# Antibody Fv design against a DUF3168 domain-containing protein

The target is a DUF3168 domain-containing protein from Eubacteriales, possibly one domain of a longer chain. The site runs along its N-terminal helix, through a glycine-rich loop and into a short strand.

Target sequence: MDNQINDLIKRLRLSSTLGGIKFALAYPYSRRPCTLSSRVAVIVPESMELESIGVDCLDYAGKAAIGINLFSPYRLGSPSAFDTMQKIVEQAITPMVTKIYVSPLETDESTECYRLKAVLTFDVDLSKEEENE

Starting Fv: VH: EVQLVQSGAEVKKPGESLKISCKASGYRSSDYWRGWVRQMPGKGLEWMGIIGDSDSGKRYSPSFQGQVTISADKSISTAYLQWSSLKASDTAMYYCARGDLLTFAMDYWGQGTLVTVSS VL: DIQMTQSPSSLSASVGDRVTITCQASQDTSGFLNWYQQKPGKAPKLLIYDADSLETGVPSRFSGSGSGTDFTLTISSLQPEDIATYYCQQENSRSPFTFGQGTKVEIK

Predicted structure:
Amino acid sequence: MDNQINDLIKRLRLSSTLGGIKFALAYPYSRRPCTLSSRVAVIVPESMELESIGVDCLDYAGKAAIGINLFSPYRLGSPSAFDTMQKIVEQAITPMVTKIYVSPLETDESTECYRLKAVLTFDVDLSKEEENE
Amino acid sequence: EVQLVQSGAEVKKPGESLKISCKASGYRSSDYWRGWVRQMPGKGLEWMGIIGDSDSGKRYSPSFQGQVTISADKSISTAYLQWSSLKASDTAMYYCARGDLLTFAMDYWGQGTLVTVSS
Amino acid sequence: DIQMTQSPSSLSASVGDRVTITCQASQDTSGFLNWYQQKPGKAPKLLIYDADSLETGVPSRFSGSGSGTDFTLTISSLQPEDIATYYCQQENSRSPFTFGQGTKVEIK
Repeated sequence: MDNQINDLIKRLRLSSTLGGIKFALAYPYSRRPCTLSSRVAVIVPESMELESIGVDCLDYAGKAAIGINLFSPYRLGSPSAFDTMQKIVEQAITPMVTKIYVSPLETDESTECYRLKAVLTFDVDLSKEEENE
Repeated sequence: EVQLVQSGAEVKKPGESLKISCKASGYRSSDYWRGWVRQMPGKGLEWMGIIGDSDSGKRYSPSFQGQVTISADKSISTAYLQWSSLKASDTAMYYCARGDLLTFAMDYWGQGTLVTVSS
Repeated sequence: DIQMTQSPSSLSASVGDRVTITCQASQDTSGFLNWYQQKPGKAPKLLIYDADSLETGVPSRFSGSGSGTDFTLTISSLQPEDIATYYCQQENSRSPFTFGQGTKVEIK
């Protein structure tokens, strides 16, 4: 999971089309956003569902989900929030991503921002996620 | 303790190749960027580029695109900067730094590698 | 590309003086700006990130402010150990992460 999140952050941060967006990690490793002057995207692990893959039951694989919570200040307008989320999703897609859900637009009065959430579901194999440590 | 240890000073002639290294320890390299910064004698800092823990996640400054190669070997937490053909104008101090994954802020720096290219 | 212009290029001040260094970007940075200190013969050190966030271990006499294109580093009471060159850097990914040309601070 952590490697998938780090790889996602690297793709998003290298994109020149996402240059106006600050990225943060949530739960428990990120500060909650305050009232914001710029766009913030908070990346959070959402879920993981694993099953044994083999007669020995020593290897596990399945599905995982990562959430991207966009906070877009009211002053930038709600169409800007949708446009920004579309660009984020376009940079986040890889062949491993099997499903994408984008929430309805909401308001968040504590930050004075519009909120949109994308949930990306992807395939995982736990035996492969430790090779880079 | 976070450490970035760069390879030693180099004295080279124009036209020679060179590869300098920056080994990281004390943290998980997949959580950060590795950046390269040039400082010519008596001059300011110049951002050269950044790389993740592997070659697939890198970006060059346009001024250095095609002039140098930035690479990484994640198995030994090492980033590299290399030239195929050095010029006298490549004489400088080269710093390696760790960049925050989210803000790019370079919070830990190597000691620098002095490269001298003279005819 | 976003160009960063620092002012002044050098200054001399007395111990205890308030020192102000400015950095101007050619285009909006969206507040993605860092400040570094480089003492003679040493590697640079991060002071401020995100325009106004103080890095851990940096003395509270250092502060950053500004947004968009105009940024300021302030040393509220200059100390002898603050002799250094100070650099701003923009880190908005729409453009290369350009440094300013530097500001040399000396003690009178």

Numbering is sequential along each chain. Binder residues are marked heavy or light, and all others belong to the target. All structures and effects are computed, not measured. Each candidate is built from, and compared with, the best design so far, called the incumbent.

## Heavy CDR3 and the helix

The first candidate combines heavy G57K, heavy L101F and light D50S. Heavy L101 lies against N6, I9 and K10, while heavy G57 grazes L14 and light D50 grazes K22. All told, the variant is predicted to bind far more weakly. It has no reliable pose, and the three effects cannot be separated.

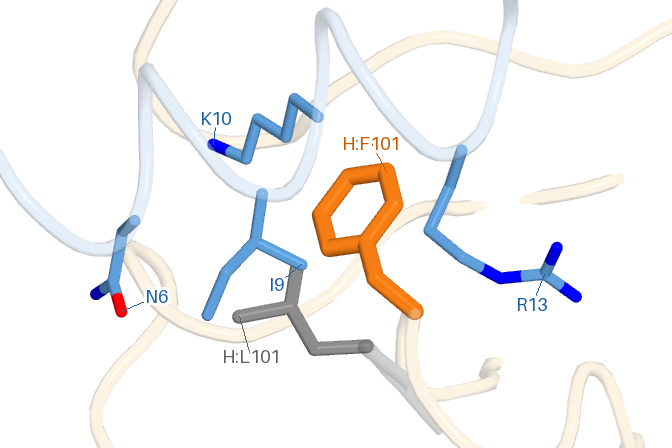
Heavy L101F laid onto the incumbent's pose near N6, I9, K10 and R13, with the old side chain gray, the new one orange and the target blue. Dashes in these pictures mark polar contacts in a single prediction; the text goes by what most predictions agree on, which may be fewer bonds.

Next come heavy L101Y, light N92F and light S93G. These replace the same leucine, an asparagine resting on G19 and a serine hydrogen-bonded to the S15 backbone. Predicted binding is much lower, and the pose is uncertain. A bulky ring against the helix or the lost serine hydroxyl could each contribute.

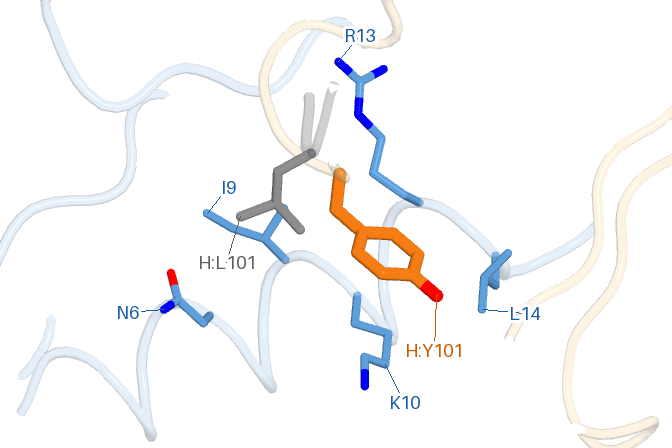
Heavy L101Y with N6, I9, K10, R13 and L14.

Heavy L101F alone tests the contact with N6, I9 and K10. The computed consequence is a large loss, again without a dependable pose. This change could by itself account for the first result: the helix surface seems to fit a branched leucine better than a rigid ring.

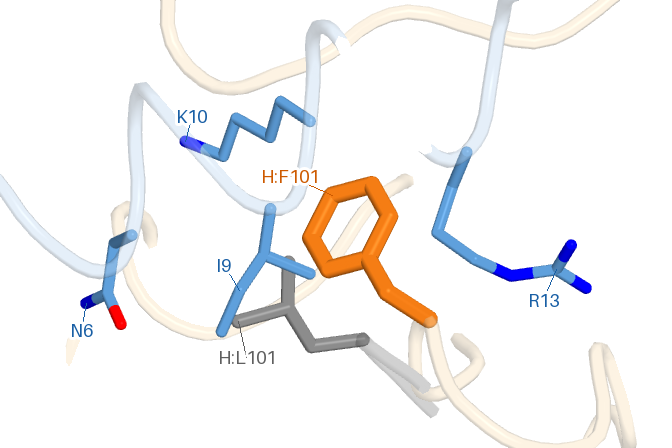
Heavy L101F laid onto the incumbent's pose beside N6, I9, K10 and R13.

## The rim of the site

Light R94A shortens an arginine that leans on G19. The binding outlook is likely positive, and this candidate becomes the incumbent. The alanine only brushes S16 and G19. The arginine had no salt bridge, so removing a long, charged side chain may relieve crowding at little cost.

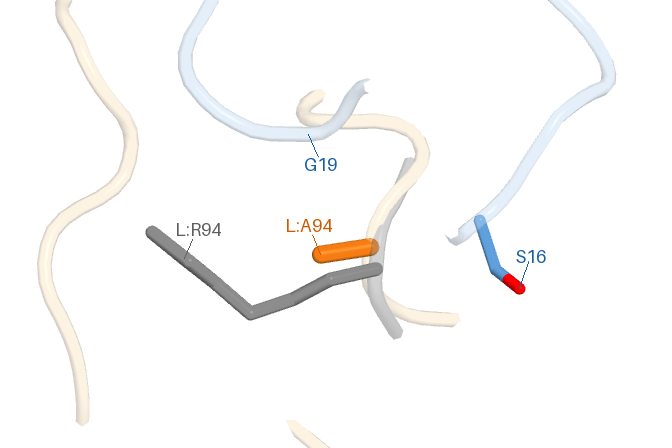
Light R94A with S16 and G19.

Heavy W33F, heavy G57H and light E91T follow. Heavy W33 covers K10 and L14, heavy G57 skims L14, and the light E91 backbone hydrogen-bonds to R13. Judged against the incumbent, the set confers improved predicted binding and is carried forward. Heavy F33 keeps both contacts, heavy H57 reaches K10, and light T91 hardly meets R13. Heavy R59 gains a hydrogen bond to the L14 backbone, and heavy F104 meets L14 as heavy I50 leaves it. A better fit around the helix is plausible, though no change is isolated.

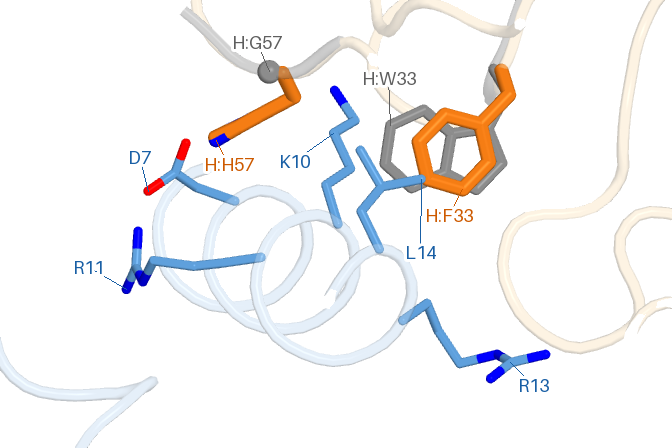
Heavy W33F and G57H with D7, K10, R11, R13 and L14.

Light S53N alters a residue with no persistent target contact. The variant is expected to bind about the same, so the incumbent stays. The asparagine also makes no lasting contact, which probably explains the indifference.

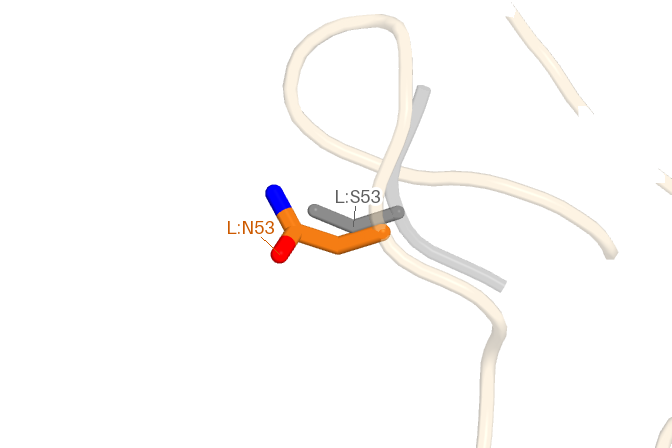
Light S53N, with no target residue close enough to draw.

## Around K10 and R13

The next changes are heavy S30W, heavy H57E and light F32D. The heavy S30 backbone hydrogen-bonds to N6 and K10, heavy H57 rests on K10, and light F32 spans R13, G20, I21 and K22. Predicted binding is lower. Light D32 forms salt bridges with R13 and K22, but heavy E57 sits near the like-charged D7 and heavy W30 keeps only the K10 bond. The salt bridges from heavy R28 to D2 and heavy D53 to K10 also vanish. The new ion pairs apparently cannot repay these costs and the lost aromatic surface.

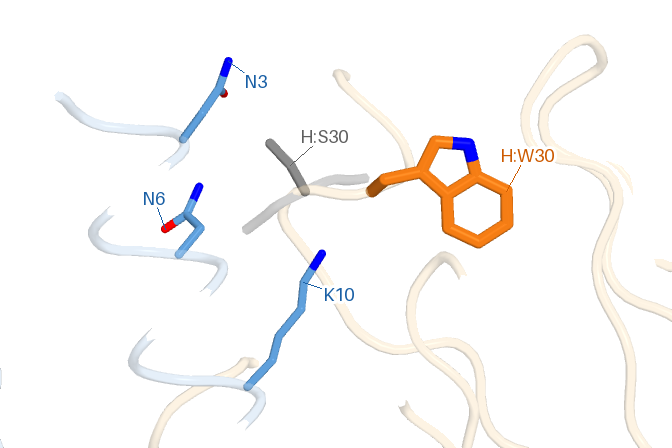
Heavy S30W with N3, N6 and K10.

Heavy H57F, heavy F104V and light S93P alter, respectively, the contact with K10, a ring against R13 and L14, and the bond to S15. The modelled effect is a large loss, with no trustworthy pose. Proline lacks the hydroxyl and constrains the loop, making it one suspect among three.

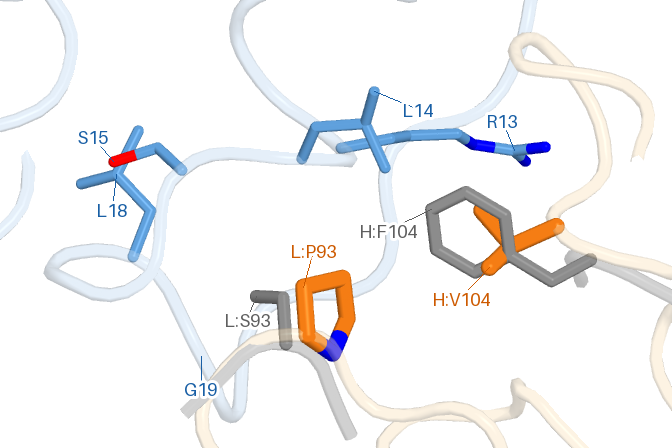
Light S93P and heavy F104V with R13, L14, S15, L18 and G19.

Another candidate carries heavy S30Y, light F32I and light T91P. Heavy S30 bonds to N6 and K10, light F32 covers R13 and G20 through K22, and light T91 grazes R13. The predicted outlook is strongly negative, and the pose is unresolved. Both candidates that enlarge heavy S30 and remove the light F32 ring fall behind, so either feature may matter.

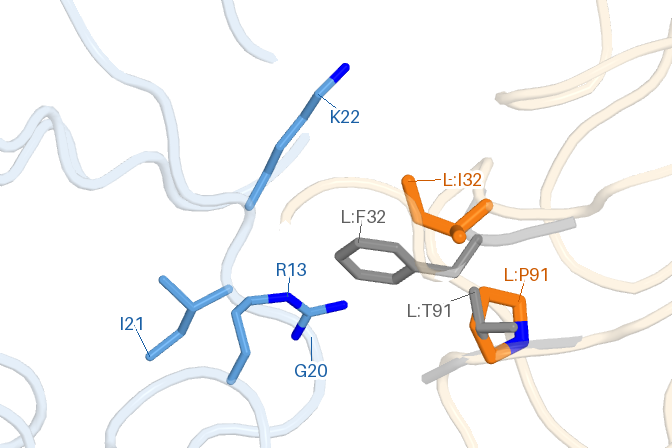
Light F32I and T91P laid onto the incumbent's pose near R13, G20, I21 and K22.

Heavy D53S, heavy L101F and light S93K replace the salt-bridge partner of K10, the leucine on the helix and the serine bonded to S15. Together they greatly diminish predicted binding, leaving no credible pose. Heavy L101F was already costly alone, so little is learned about the other two.

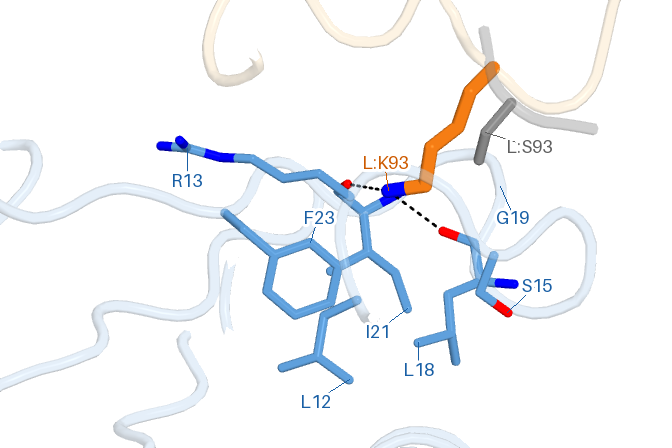
Light S93K with L12, R13, S15, L18, G19, I21 and F23.

Heavy S54D, heavy F104V and light S30Y come next. Heavy S54 has no stable contact, heavy F104 touches R13 and L14, and light S30 meets G20. All told, this variant is predicted to bind more strongly and becomes the incumbent. Heavy D54 remains out of contact, heavy V104 keeps R13, and light Y30 stays on G20. Heavy F33 now reaches R13, heavy I50 regains L14, and heavy R59 meets S16. The smaller valine may let its neighbours settle, although the credit is shared. Its tolerance here casts suspicion on its earlier partners, heavy H57F and light S93P.

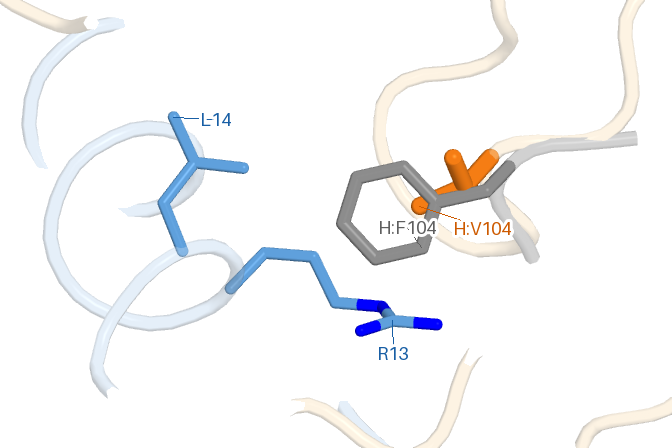
Heavy F104V with R13 and L14.

## The end of the helix and the glycine-rich loop

Heavy H57R, light S93Y and light A94T are tried together. Heavy H57 now lies against D7, K10 and R11, light S93 bonds to S15, and light A94 brushes S16 and G19. Computed binding is much lower, with no convincing pose. Arginine might repel K10 and R11, and tyrosine might crowd the loop.

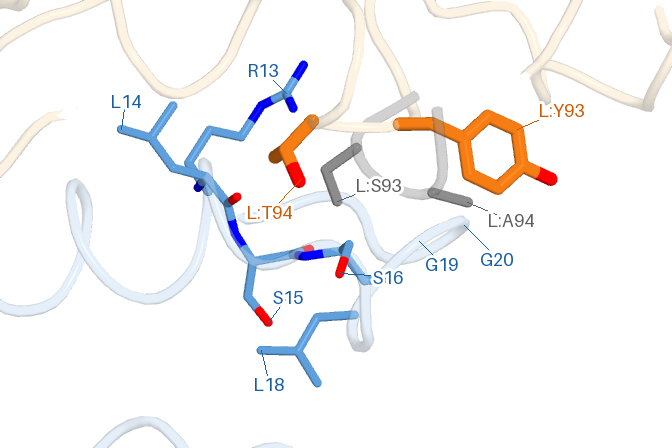
Light S93Y and A94T laid onto the incumbent's pose beside R13 through S16 and L18 through G20.

Light S93I alone probes the hydrogen bond to the S15 backbone. The predicted consequence is a large loss. Isoleucine finds no lasting contact, light N92 leaves G19, light F32 leaves G20, and heavy R59 leaves S16. New contacts from heavy H57 to D7 and light Y30 to S38 do not compensate. The small hydroxyl appears to anchor this loop, consistent with every replacement tried at this position.

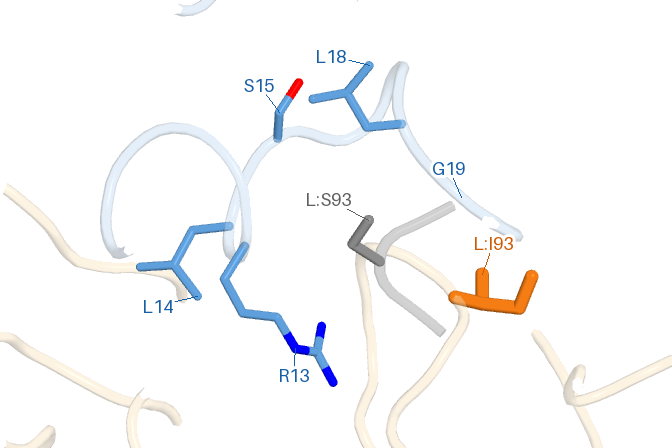
Light S93I with R13, L14, S15, L18 and G19.

Heavy Y32F, G52L and R59T change two residues that skim K10 and an arginine that bonds to the L14 backbone while touching L14 and S16. The outlook is likely very negative, and no pose is well defined. Threonine is probably too short for the arginine's role, and leucine may not fit where glycine sat.

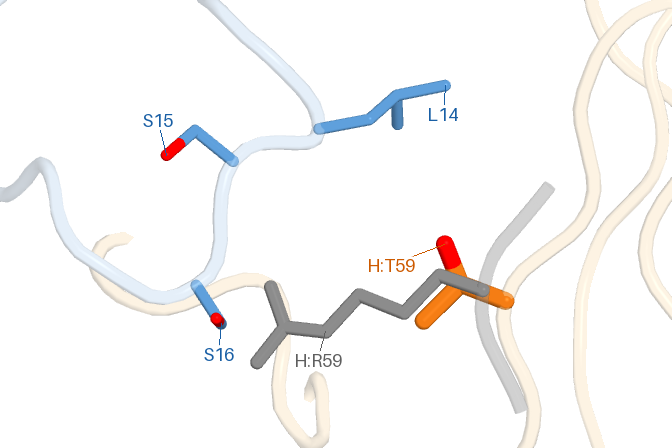
Heavy R59T with L14, S15 and S16.

Heavy F33V, light Y30F and light N92H follow. Heavy F33 covers K10, R13 and L14, light Y30 meets G20, and light N92 rests on G19 and bonds to the G20 backbone. Against the incumbent, predicted binding is greatly diminished. Both light replacements keep their contacts, with light F30 adding S38, but heavy V33 loses touch with the target. The backbone bonds made by heavy R59 and light S93 also disappear. The missing ring is the likeliest cause, though it is not isolated.

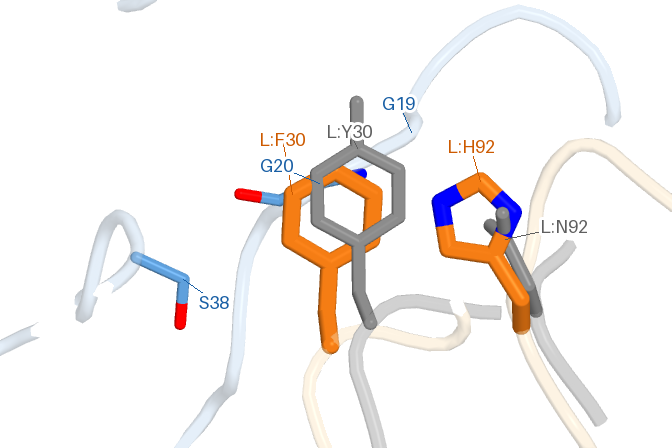
Light N92H and Y30F with G19, G20 and S38.

Heavy L101E, light T91K and light S93D put charges in place of the leucine on the helix, a threonine now hydrogen-bonded to R13, and the serine bonded to S15. The variant is expected to bind far more weakly and lacks a reliable pose. Glutamate beside the nonpolar I9, lysine beside R13 and aspartate facing the loop backbone could all be unfavorable.

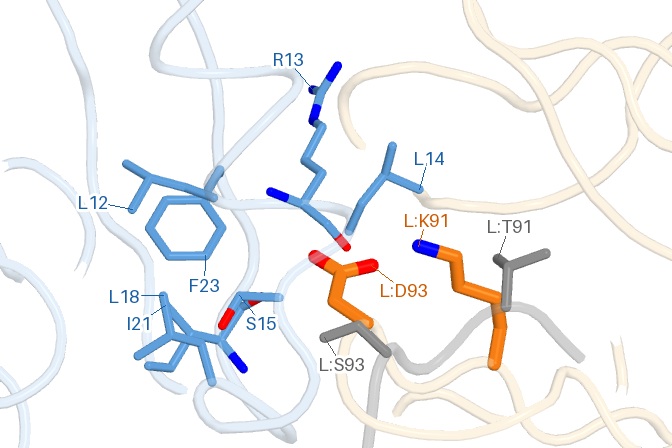
Light S93D and T91K with L12 through S15, L18, I21 and F23.

## What the target wants

The best design carries heavy W33F, S54D, G57H and F104V with light S30Y, E91T and R94A. Its modelled interface is confident, and its predicted binding is far better than the start's.

Final Fv: VH: EVQLVQSGAEVKKPGESLKISCKASGYRSSDYFRGWVRQMPGKGLEWMGIIGDDDSHKRYSPSFQGQVTISADKSISTAYLQWSSLKASDTAMYYCARGDLLTVAMDYWGQGTLVTVSS VL: DIQMTQSPSSLSASVGDRVTITCQASQDTYGFLNWYQQKPGKAPKLLIYDADSLETGVPSRFSGSGSGTDFTLTISSLQPEDIATYYCQQTNSASPFTFGQGTKVEIK

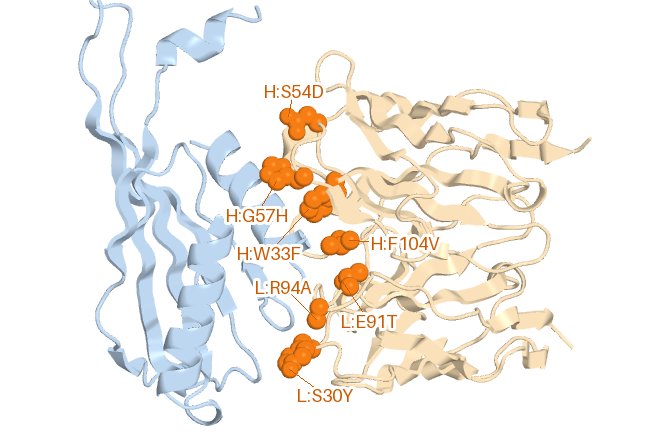
The final complex, with the target pale blue, the binder pale orange and changed side chains as orange spheres.

The predictions most clearly favor leucine at heavy 101 against N6, I9 and K10, serine at light 93 for the S15 backbone, and alanine over arginine at light 94. Evidence from combined changes supports phenylalanine at heavy 33 over the helix and at light 32 over the loop, histidine at heavy 57, arginine at heavy 59 and a compact valine at heavy 104. Light T91 and N92 supply neutral hydrogen bonds to R13 and G20. Heavy L102, never varied, reaches I9, F23 and A24, while heavy R28 and D53 pair with D2 and K10.

The predictions disfavor rings at heavy 101 and replacement of light S93, and, less certainly, acid near D7 or trading aromatic packing for extra salt bridges.